# Side-chain recognition between a minibinder and a Flavobacterium thioredoxin family protein

A surface that mixes exposed hydrocarbon with charged and hydrogen-bonding groups poses a double problem. A binder must cover the nonpolar atoms while compensating every polar group that it cuts off from water. The site studied here, on a thioredoxin family protein from Flavobacterium, was of this kind, and the binder was a helical miniprotein of 73 residues. Every structure described, and every gain, loss or lack of change in binding, was estimated by computation rather than measured.

Target sequence: MGFFSNSVSEDTASWVALTDTSQLEDQGILVVLKHSTRCIVSKTVLKELNRSLEFNNATFLYLDLLQYRSISNYIAEKYGIHHESPQLLVISDGKVNYAASHSSIDSEVVNRMLNQ

Starting binder sequence: SFLAGYSRAEKKAIRKRAIDLIYAYYKKNGIDPDEYDDEDMQPVGEKYSDNDAEWDIVLEKLGAYAEELARQQ

Folding the sequences together gives this model.
């Protein structure tokens, strides 16, 4: 990381901004959070994830839906998973192993998956 | 905070109830959650904090918002 971070707000400092679909071709496990910066549900889910998610063993990608809805549409088409906001996906080897939205997003399940 | 005496499971249930109420309101009113601006109900607290008191405040604000929307139905 350079001296000038192109990262998102303080609430997303543990995340790498997802701004290009090429980032979905990275090796290893990807945790993708689709997030609206204006929605209280999305903000609350993000704060809960920041509090409870273990940020290791994966690349944690944050998708700003106000700026990059086209990337969300690409993800939905590529993996056959309908766009929702917020939505969390765990992707490995080109396959989605976990998908949940809104109140169904469960950091304990994700942590267990990443610690296998 | 009034949530200080609640268990982890009880707080999780409170969060789920509040989110479900908010999304019921969105659906009934044709609101796109990507674009809806609820700036007045911004969560508070540090992003990286595992401070339970700050999280309780976030949950209290979420619950208050959910109840306000339910009253408008």
């Amino acid at each position: 990381m350079g001296f000038f971070s192109n990262s998102v707000s303080e609430d997303t400092a543990s995340w790498v901004a997802l701004t290009d679909t090429s980032q979905l071709e990275d090796q290893g496990i990807l945790v993708v959070l689709k997030h609206s910066t204006r929605c209280i549900v999305s903000k609350t889910v993000l704060k809960e994830l920041n509090r409870s998610l273990e940020f290791n063993n994966a690349t944690f990608l944050y998708l700003d839906l106000l700026q990059y809805r086209s990337i969300s549409n690409y993800i939905a088409e590529k993996y056959g998973i309908h766009h929702e906001s917020p939505q969390l996906l765990v992707i490995s080897d080109g396959k989605v192993n976990y998908a949940a939205s809104h109140s169904s997003i469960d950091s304990e399940v994700v942590n267990r998956m990443l610690n296998q | 905070s009034f949530l200080a005496g609640y268990s982890r499971a009880e707080k999780k249930a409170i969060r789920k109830r509040a989110i479900d109420l908010i999304y019921a309101y969105y659906k009934k009113n044709g609101i796109d959650p990507d674009e809806y601006d609820d700036e007045d109900m911004q969560p508070v607290g540090e992003k990286y904090s595992d401070n339970d008191a700050e999280w309780d405040i976030v949950l209290e604000k979420l619950g208050a918002y959910a109840e306000e929307l339910a009253r408008q139905q």

At the center of the site, a target helix presented Ile40, Val41 and Thr44, along with the charged Lys43, Lys47, Glu48 and Arg51. Neighboring loops supplied Ser36, Arg38, Cys39, His83, Ser85, His102 and Ser103. The binder met this surface with its first and third helices, the loop after the first, and part of the second. Each variant was made from the best design so far, called the parent, and compared with it. Changes always refer to binder residues.

1. Ile19Asn altered a residue of the first helix that lay against target Val41, His102 and Ser103. The variant was classified as strongly affinity-reducing in the prediction, and the parent was retained. No reliable bound arrangement emerged. Asparagine is close to isoleucine in size, so the likely fault was polarity: an amide beside a valine gives up water and receives no hydrogen bond from that neighbor.

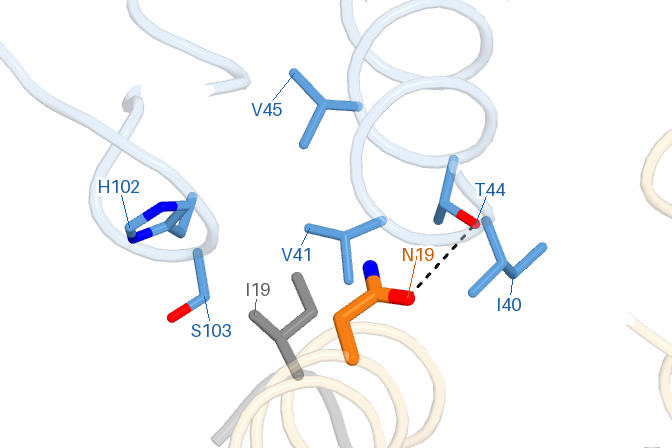
Ile19Asn near target Val41, His102 and Ser103, with the old side chain in gray, the new one in orange and target residues in blue. Each close-up shows one of several predicted models, with close polar atoms joined by dashes; only those that persist from model to model count as bonds in the text.

2. Asp34Val + Tyr65Ser changed a loop residue and one in the third helix. Asp34 had formed a salt bridge with target Arg69, hydrogen bonds to His83 and Ser85, a backbone hydrogen bond to Ser36 and a contact with Leu65; Tyr65 had touched target Ile40. The pair was expected to weaken binding greatly and was dropped. The complex could not be modelled with confidence. Valine has no side-chain means of accepting hydrogen bonds, although the lost aromatic ring may also have mattered.

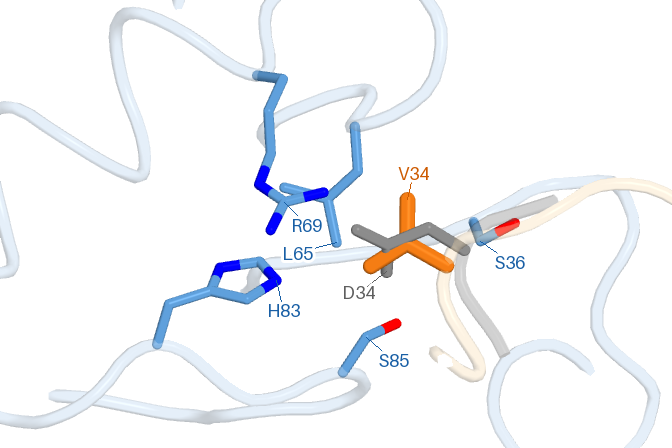
Asp34Val beside target Ser36, Leu65, Arg69, His83 and Ser85.

3. Gln42Asn + Gly45Tyr lay in the second helix, where Gln42 had touched and hydrogen-bonded to target Lys43 and Gly45 had made no lasting contact. With these changes, the binder was predicted to grip the target far better, and it became the parent. Asn42 kept the hydrogen bond. Tyr45 lay across target Ile40, Lys43, Thr44 and Lys47 and hydrogen-bonded to Thr44, while a few contacts elsewhere lapsed. The ring plausibly filled vacant space over nonpolar atoms, including the lysine stems, but neither change was tested alone.

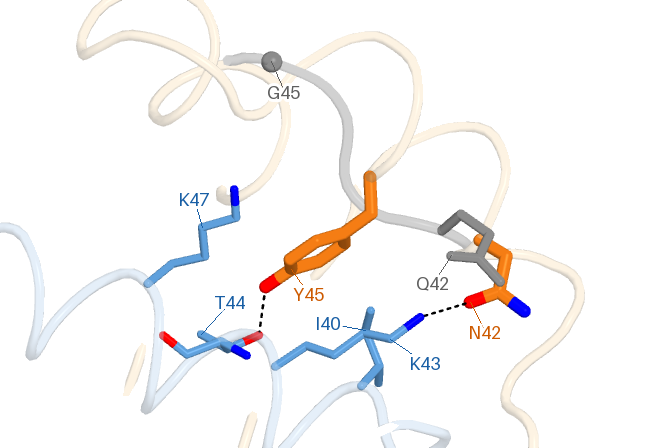
Gln42Asn + Gly45Tyr near target Ile40, Lys43, Thr44 and Lys47, with the old binder superposed on the new pose.

4. Tyr26Leu + Asp34Asn replaced a first-helix ring that touched target Cys39 and neutralized the aspartate paired with target Arg69. Under these changes, predicted affinity fell steeply, so the parent stood. No trustworthy placement was found. Asparagine preserves the shape of aspartate but loses the charge and turns one acceptor into a donor. That could have upset the polar network, though the effect was inseparable from the loss of Tyr26.

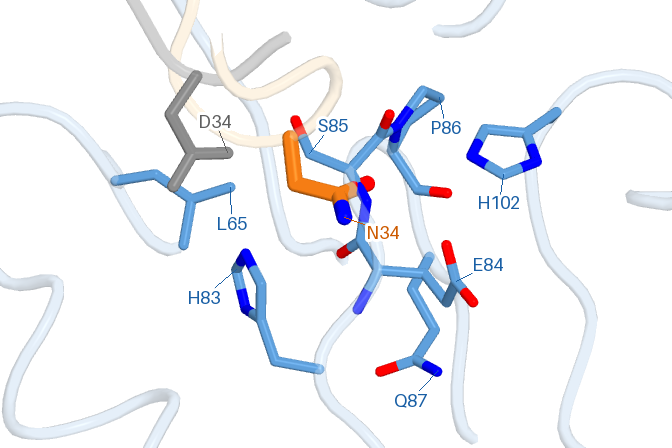
Asp34Asn, superposed on the parent's pose, near target Leu65, His83, Glu84 and Ser85.

5. Pro33Arg + Tyr36Leu changed two loop residues, the first grazing target Ser36, Cys39 and Ser85, the second Arg38 and Cys39. Per the model, the pair probably lowered affinity sharply, and it was discarded. Arg33 gained a salt bridge with target Glu84, Leu36 remained marginal, and binder Tyr26 lost Cys39. Proline restricts the backbone, so a looser loop may have cost more than the new ion pair returned.

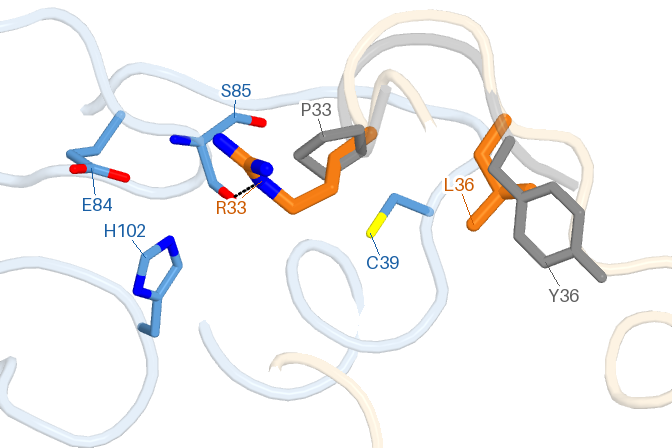
Pro33Arg + Tyr36Leu near target Cys39, Glu84, Ser85 and His102.

6. Asp34Leu + Trp55Glu removed the loop carboxylate and a third-helix indole that had covered target Thr44, Lys47, Glu48 and Arg51. The computed classification was affinity-reducing, and the parent remained. Leu34 touched target Arg69, His83, Glu84 and Ser85 without polar bonds, while Glu55 touched Lys47 and formed a salt bridge with Arg51. The binder shifted, bringing its Arg8 and Arg15 close to the like-charged Arg51. Lost hydrogen bonds, reduced coverage and repulsion could all have contributed.

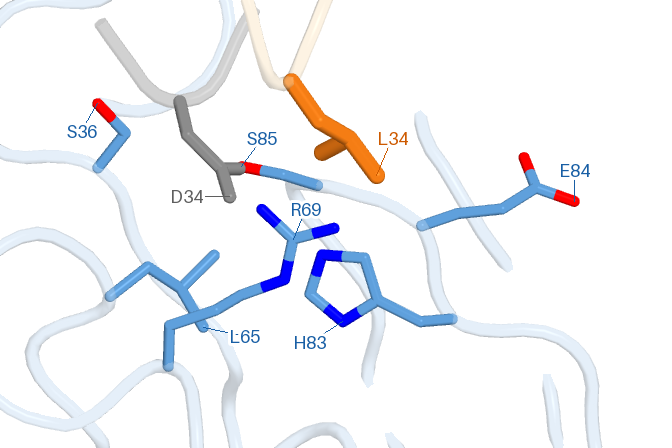
Asp34Leu among target Ser36, Leu65, Arg69, His83, Glu84 and Ser85.

7. Asp37Glu lengthened a loop side chain that only brushed target Arg38. The change was expected to improve binding and was carried forward. Glu37 was just as peripheral, so its own contacts did not explain the gain. Elsewhere, binder Arg8 and Asp50 formed salt bridges with target Glu108 and Lys47, respectively, although Asp50 also approached the like-charged Asp11 and binder Asn42 lost its hydrogen bond. A small overall readjustment may have been responsible.

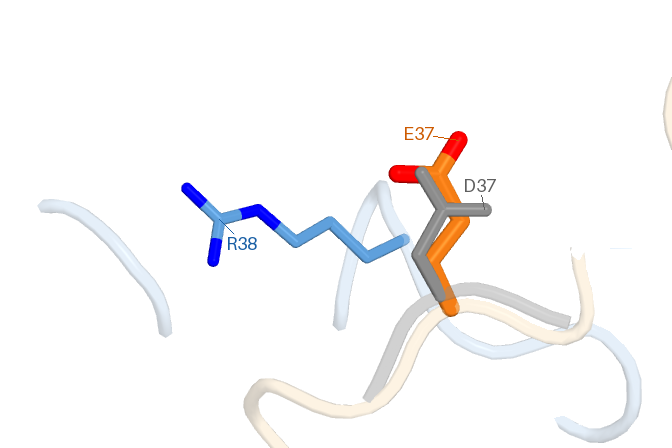
Asp37Glu beside target Arg38.

8. Arg8Gln + Glu37Arg removed the first-helix partner of target Glu108 and reversed the charge at the fringe of target Arg38. With both changes, the modelled binder gripped far worse and was set aside. Its position on the target was uncertain. A forfeited salt bridge and repulsion between arginines were both plausible causes.

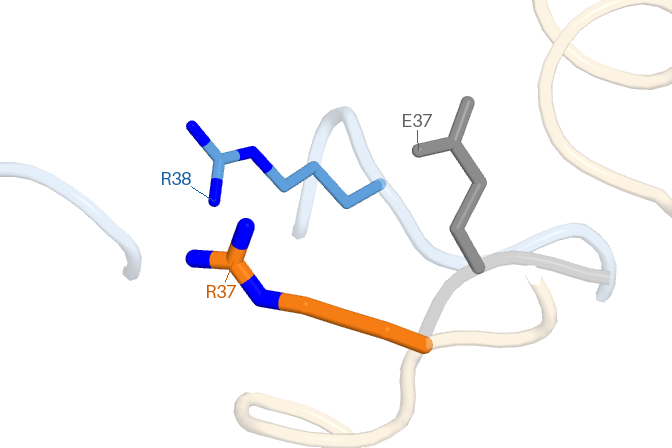
Glu37Arg beside target Arg38.

9. Glu46Asp shortened a second-helix residue that had no persistent contact with the target. Under this change, predicted affinity held about steady, and the parent was kept. Asp46 likewise stayed clear of the target. With the charge conserved and no partner to reach, one methylene group apparently mattered little.

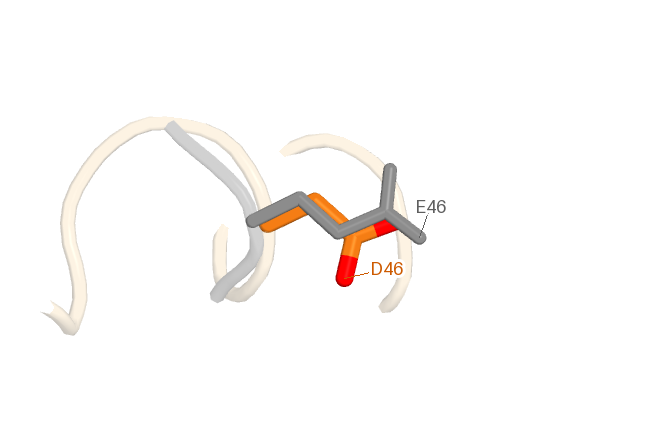
Glu46Asp, with no target residue close enough to be drawn.

10. Glu35Arg + Asp38Glu changed two loop acids. Glu35 had skimmed target Ser36, Arg38 and Leu66, and Asp38 had rested against Ile40. Per the model, the pair probably lowered affinity, and it was not adopted. Arg35 settled against Leu66 and Glu38 still touched Ile40, so the contacts offered no clear explanation. A positive charge near target Arg38 was one possible liability.

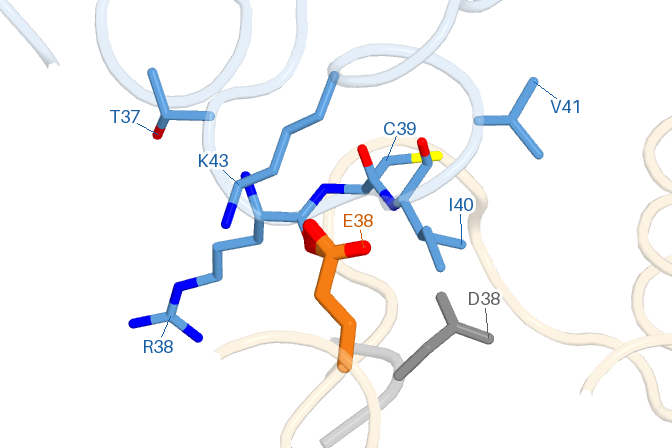
Asp38Glu near target Arg38, Cys39, Ile40 and Lys43.

11. Tyr36Leu + Tyr45Glu replaced a loop ring at the edge of target Arg38 and Cys39, and the helical ring that covered Ile40 and Lys43 and hydrogen-bonded to Thr44. The prediction classed the variant as strongly affinity-reducing, leaving the parent in place. Leu36 drew closer to Arg38 and Cys39, but binder Asp34 lost its backbone bond to Ser36. Glu45 made no sustained contact despite the nearby lysines, suggesting that an opposite charge was a poor substitute for a broad ring.

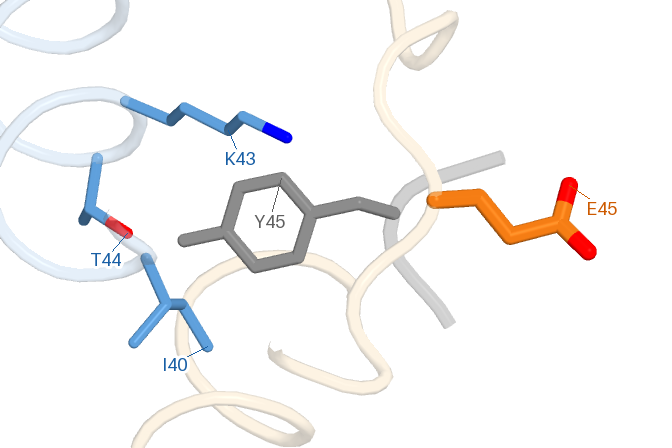
Tyr45Glu near target Ile40, Lys43 and Thr44.

12. Leu62Ser altered a third-helix residue seated against target Ile40 and Thr44. It was expected to weaken binding greatly and was not kept. Ser62 no longer reached the target, and binder Arg15, Tyr26 and Ser49 also lost contacts, although a few others appeared. The small, polar serine probably left a gap over the nonpolar surface and may have loosened the binder's own helix packing.

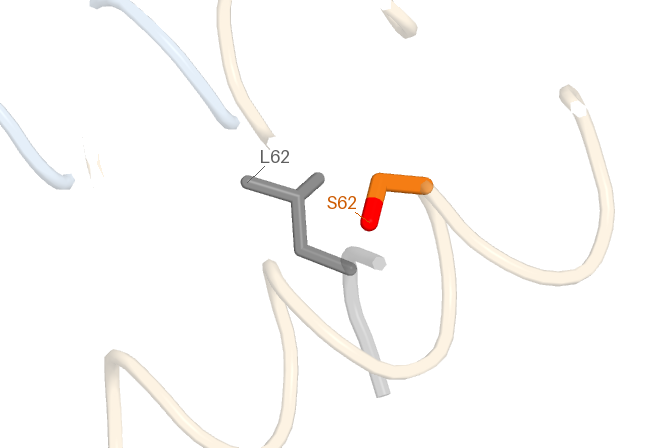
Leu62Ser, with the old binder superposed on the new pose and no target residue close enough to be drawn.

13. Tyr36Lys + Met41Gly changed the loop tyrosine bordering target Arg38 and Cys39, and a second-helix methionine in contact with Ile40. With this pair, the binder was predicted to grip far worse, and the parent was retained. No convincing complex was obtained. Glycine removes nonpolar cover and tends to destabilize helices, while lysine would add positive charge near Arg38; either could have been responsible.

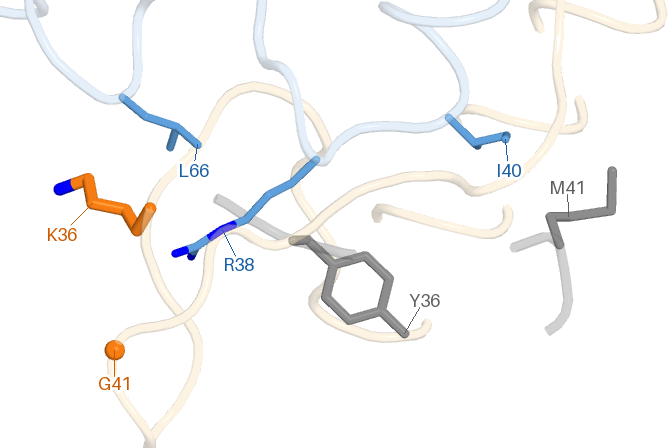
Tyr36Lys + Met41Gly, superposed on the parent's pose, near target Arg38, Ile40 and Leu66.

14. Pro33Tyr + Tyr45Gln replaced the proline lightly touching target Ser36, Cys39 and Ser85, and the tyrosine engaging Ile40, Lys43 and Thr44. Under these changes, computed affinity dropped steeply, and neither was kept. The binding geometry was left unresolved. The variant had presumably sacrificed both loop rigidity and aromatic coverage, in unknown proportions.

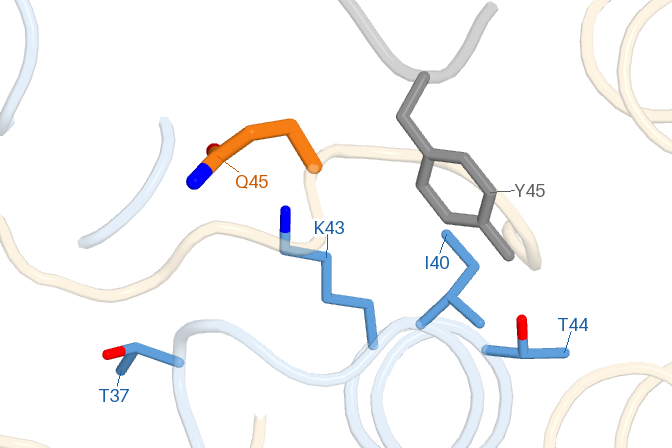
Tyr45Gln, superposed on the parent's pose, near target Thr37, Ile40, Lys43 and Thr44.

15. Arg8Gln + Met41Trp changed the arginine paired with target Glu108 and the methionine adjoining Ile40. Per the model, the combination probably lowered affinity by a wide margin, so the parent stood. Gln8 lost touch with the target, and the salt bridge from binder Asp50 to target Lys47 disappeared. Trp41 still met Ile40 but reached no further partner. The lost ion pairs or a poorly accommodated indole may have accounted for the decline.

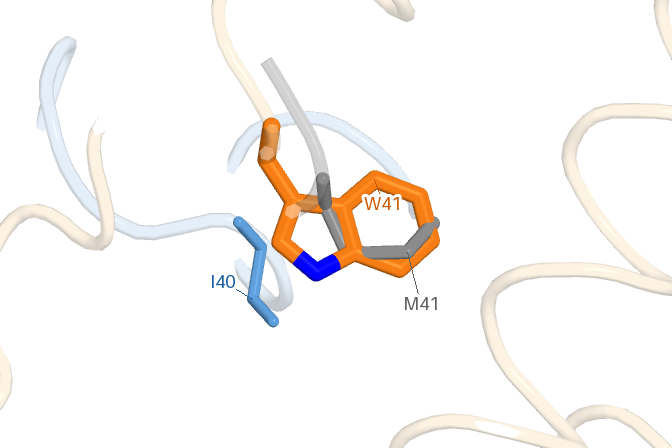
Met41Trp beside target Ile40.

16. Lys16Leu + Asp34Phe replaced a first-helix lysine that touched and hydrogen-bonded to target Ser103, together with the aspartate bonded to Arg69, His83 and Ser85. The predicted class was strongly affinity-reducing, and the variant was dropped. It could not be placed dependably. Both new side chains were nonpolar, and they probably left polar target groups without partners.

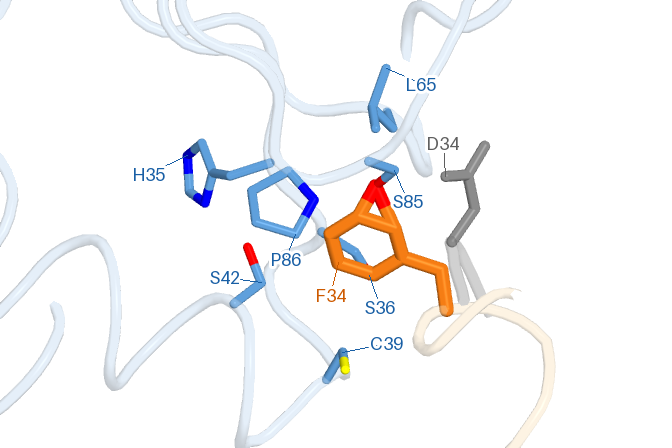
Asp34Phe near target His35, Ser36, Cys39, Leu65 and Ser85.

17. Ile14Tyr + Pro43Arg changed residues of the first and second helices, neither in regular contact with the target. The pair was expected to improve binding, and the variant became the parent. The new side chains also stayed off the target. However, binder Asn42 now hydrogen-bonded to target Lys43 and the Arg38 backbone, Tyr45 bonded to target Asp11, and Asp50 moved away from that like charge, while Tyr26 and Asp38 lost contacts. Removing a helical proline may have let the second helix settle, but Tyr14 could also have contributed.

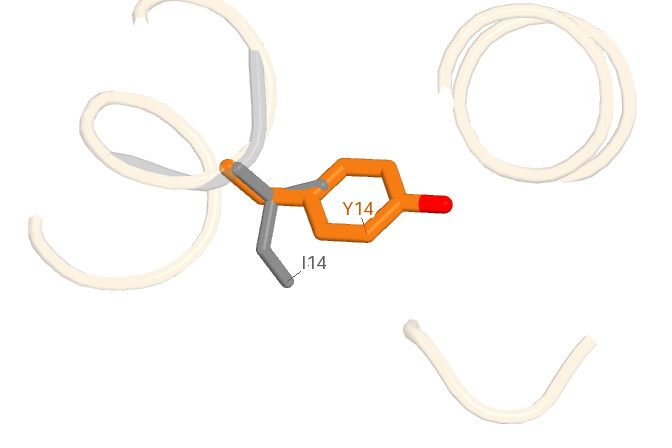
Ile14Tyr, with no target residue close enough to be drawn.

18. Asn42Thr + Tyr45Gln changed the amide bonded to target Lys43 and the Arg38 backbone, and the ring that covered Ile40 and Lys43 and bonded to Asp11. With these changes, the binder was predicted to grip worse, and the parent was kept. Thr42 retained only the bond to Lys43. Gln45 touched Ile40 and hydrogen-bonded to Thr44 but missed Asp11 and Lys43. Both replacements seemed to reproduce only part of what the original residues had done.

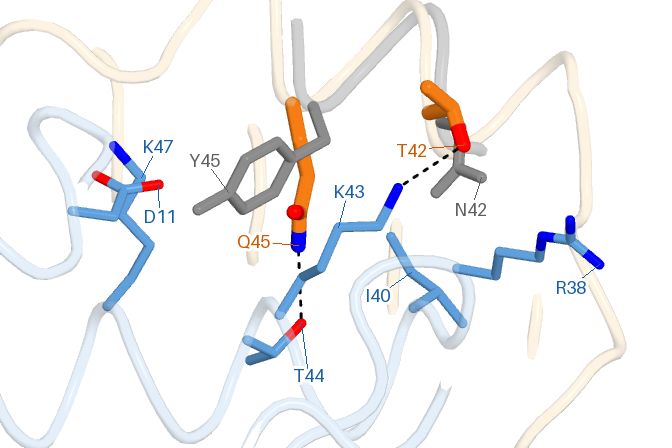
Asn42Thr + Tyr45Gln near target Asp11, Arg38, Ile40, Lys43, Thr44 and Lys47.

The best design was variant 17, carrying Ile14Tyr + Asp37Glu + Gln42Asn + Pro43Arg + Gly45Tyr. It was predicted to bind far better than the starting design, with a confidently modelled interface.

Final binder sequence: SFLAGYSRAEKKAYRKRAIDLIYAYYKKNGIDPDEYEDEDMNRVYEKYSDNDAEWDIVLEKLGAYAEELARQQ

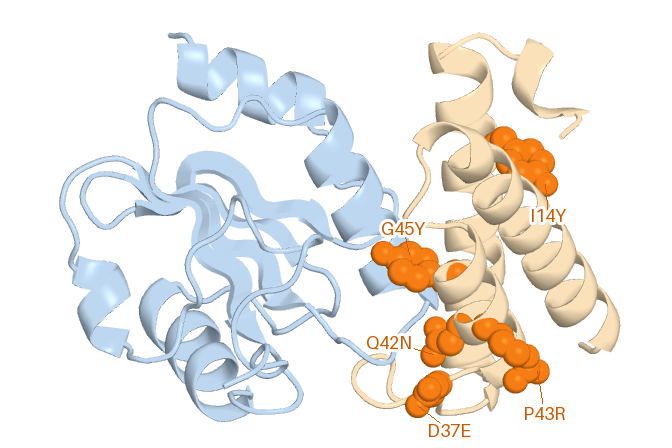
The whole final complex, with the target in pale blue, the binder in pale orange and side chains that differ from the start as orange spheres.

The predictions favored, above all, nonpolar cover for target Ile40, Val41 and Thr44. Binder positions 19 and 62 gave the clearest evidence, since replacing either aliphatic side chain alone with a polar one was very costly. Ile22, Tyr23, Met41 and Trp55 extended that cover. At position 45, designs with tyrosine, which offers both a broad face and a hydroxyl, fared better than those with glycine, glutamate or glutamine, although a second change was always present.

Around this center, the predictions favored matched polar groups. Binder Asp34 served target Arg69, His83 and Ser85, and every variant lacking it fared worse, again always with a second change. Asn42 bonded to target Lys43 and the Arg38 backbone, Lys16 and Asp20 bonded to Ser103, and binder Lys12, Arg15 and Asp52 paired with target Asp106, Glu48 and Arg51, respectively. In the loop, the better designs kept Pro33 and Tyr36 and carried glutamate at position 37. The changes to avoid, on this computed evidence, were small or polar replacements in the nonpolar center, loss of the carboxylate at position 34 and, more tentatively, added positive charge near target Arg38.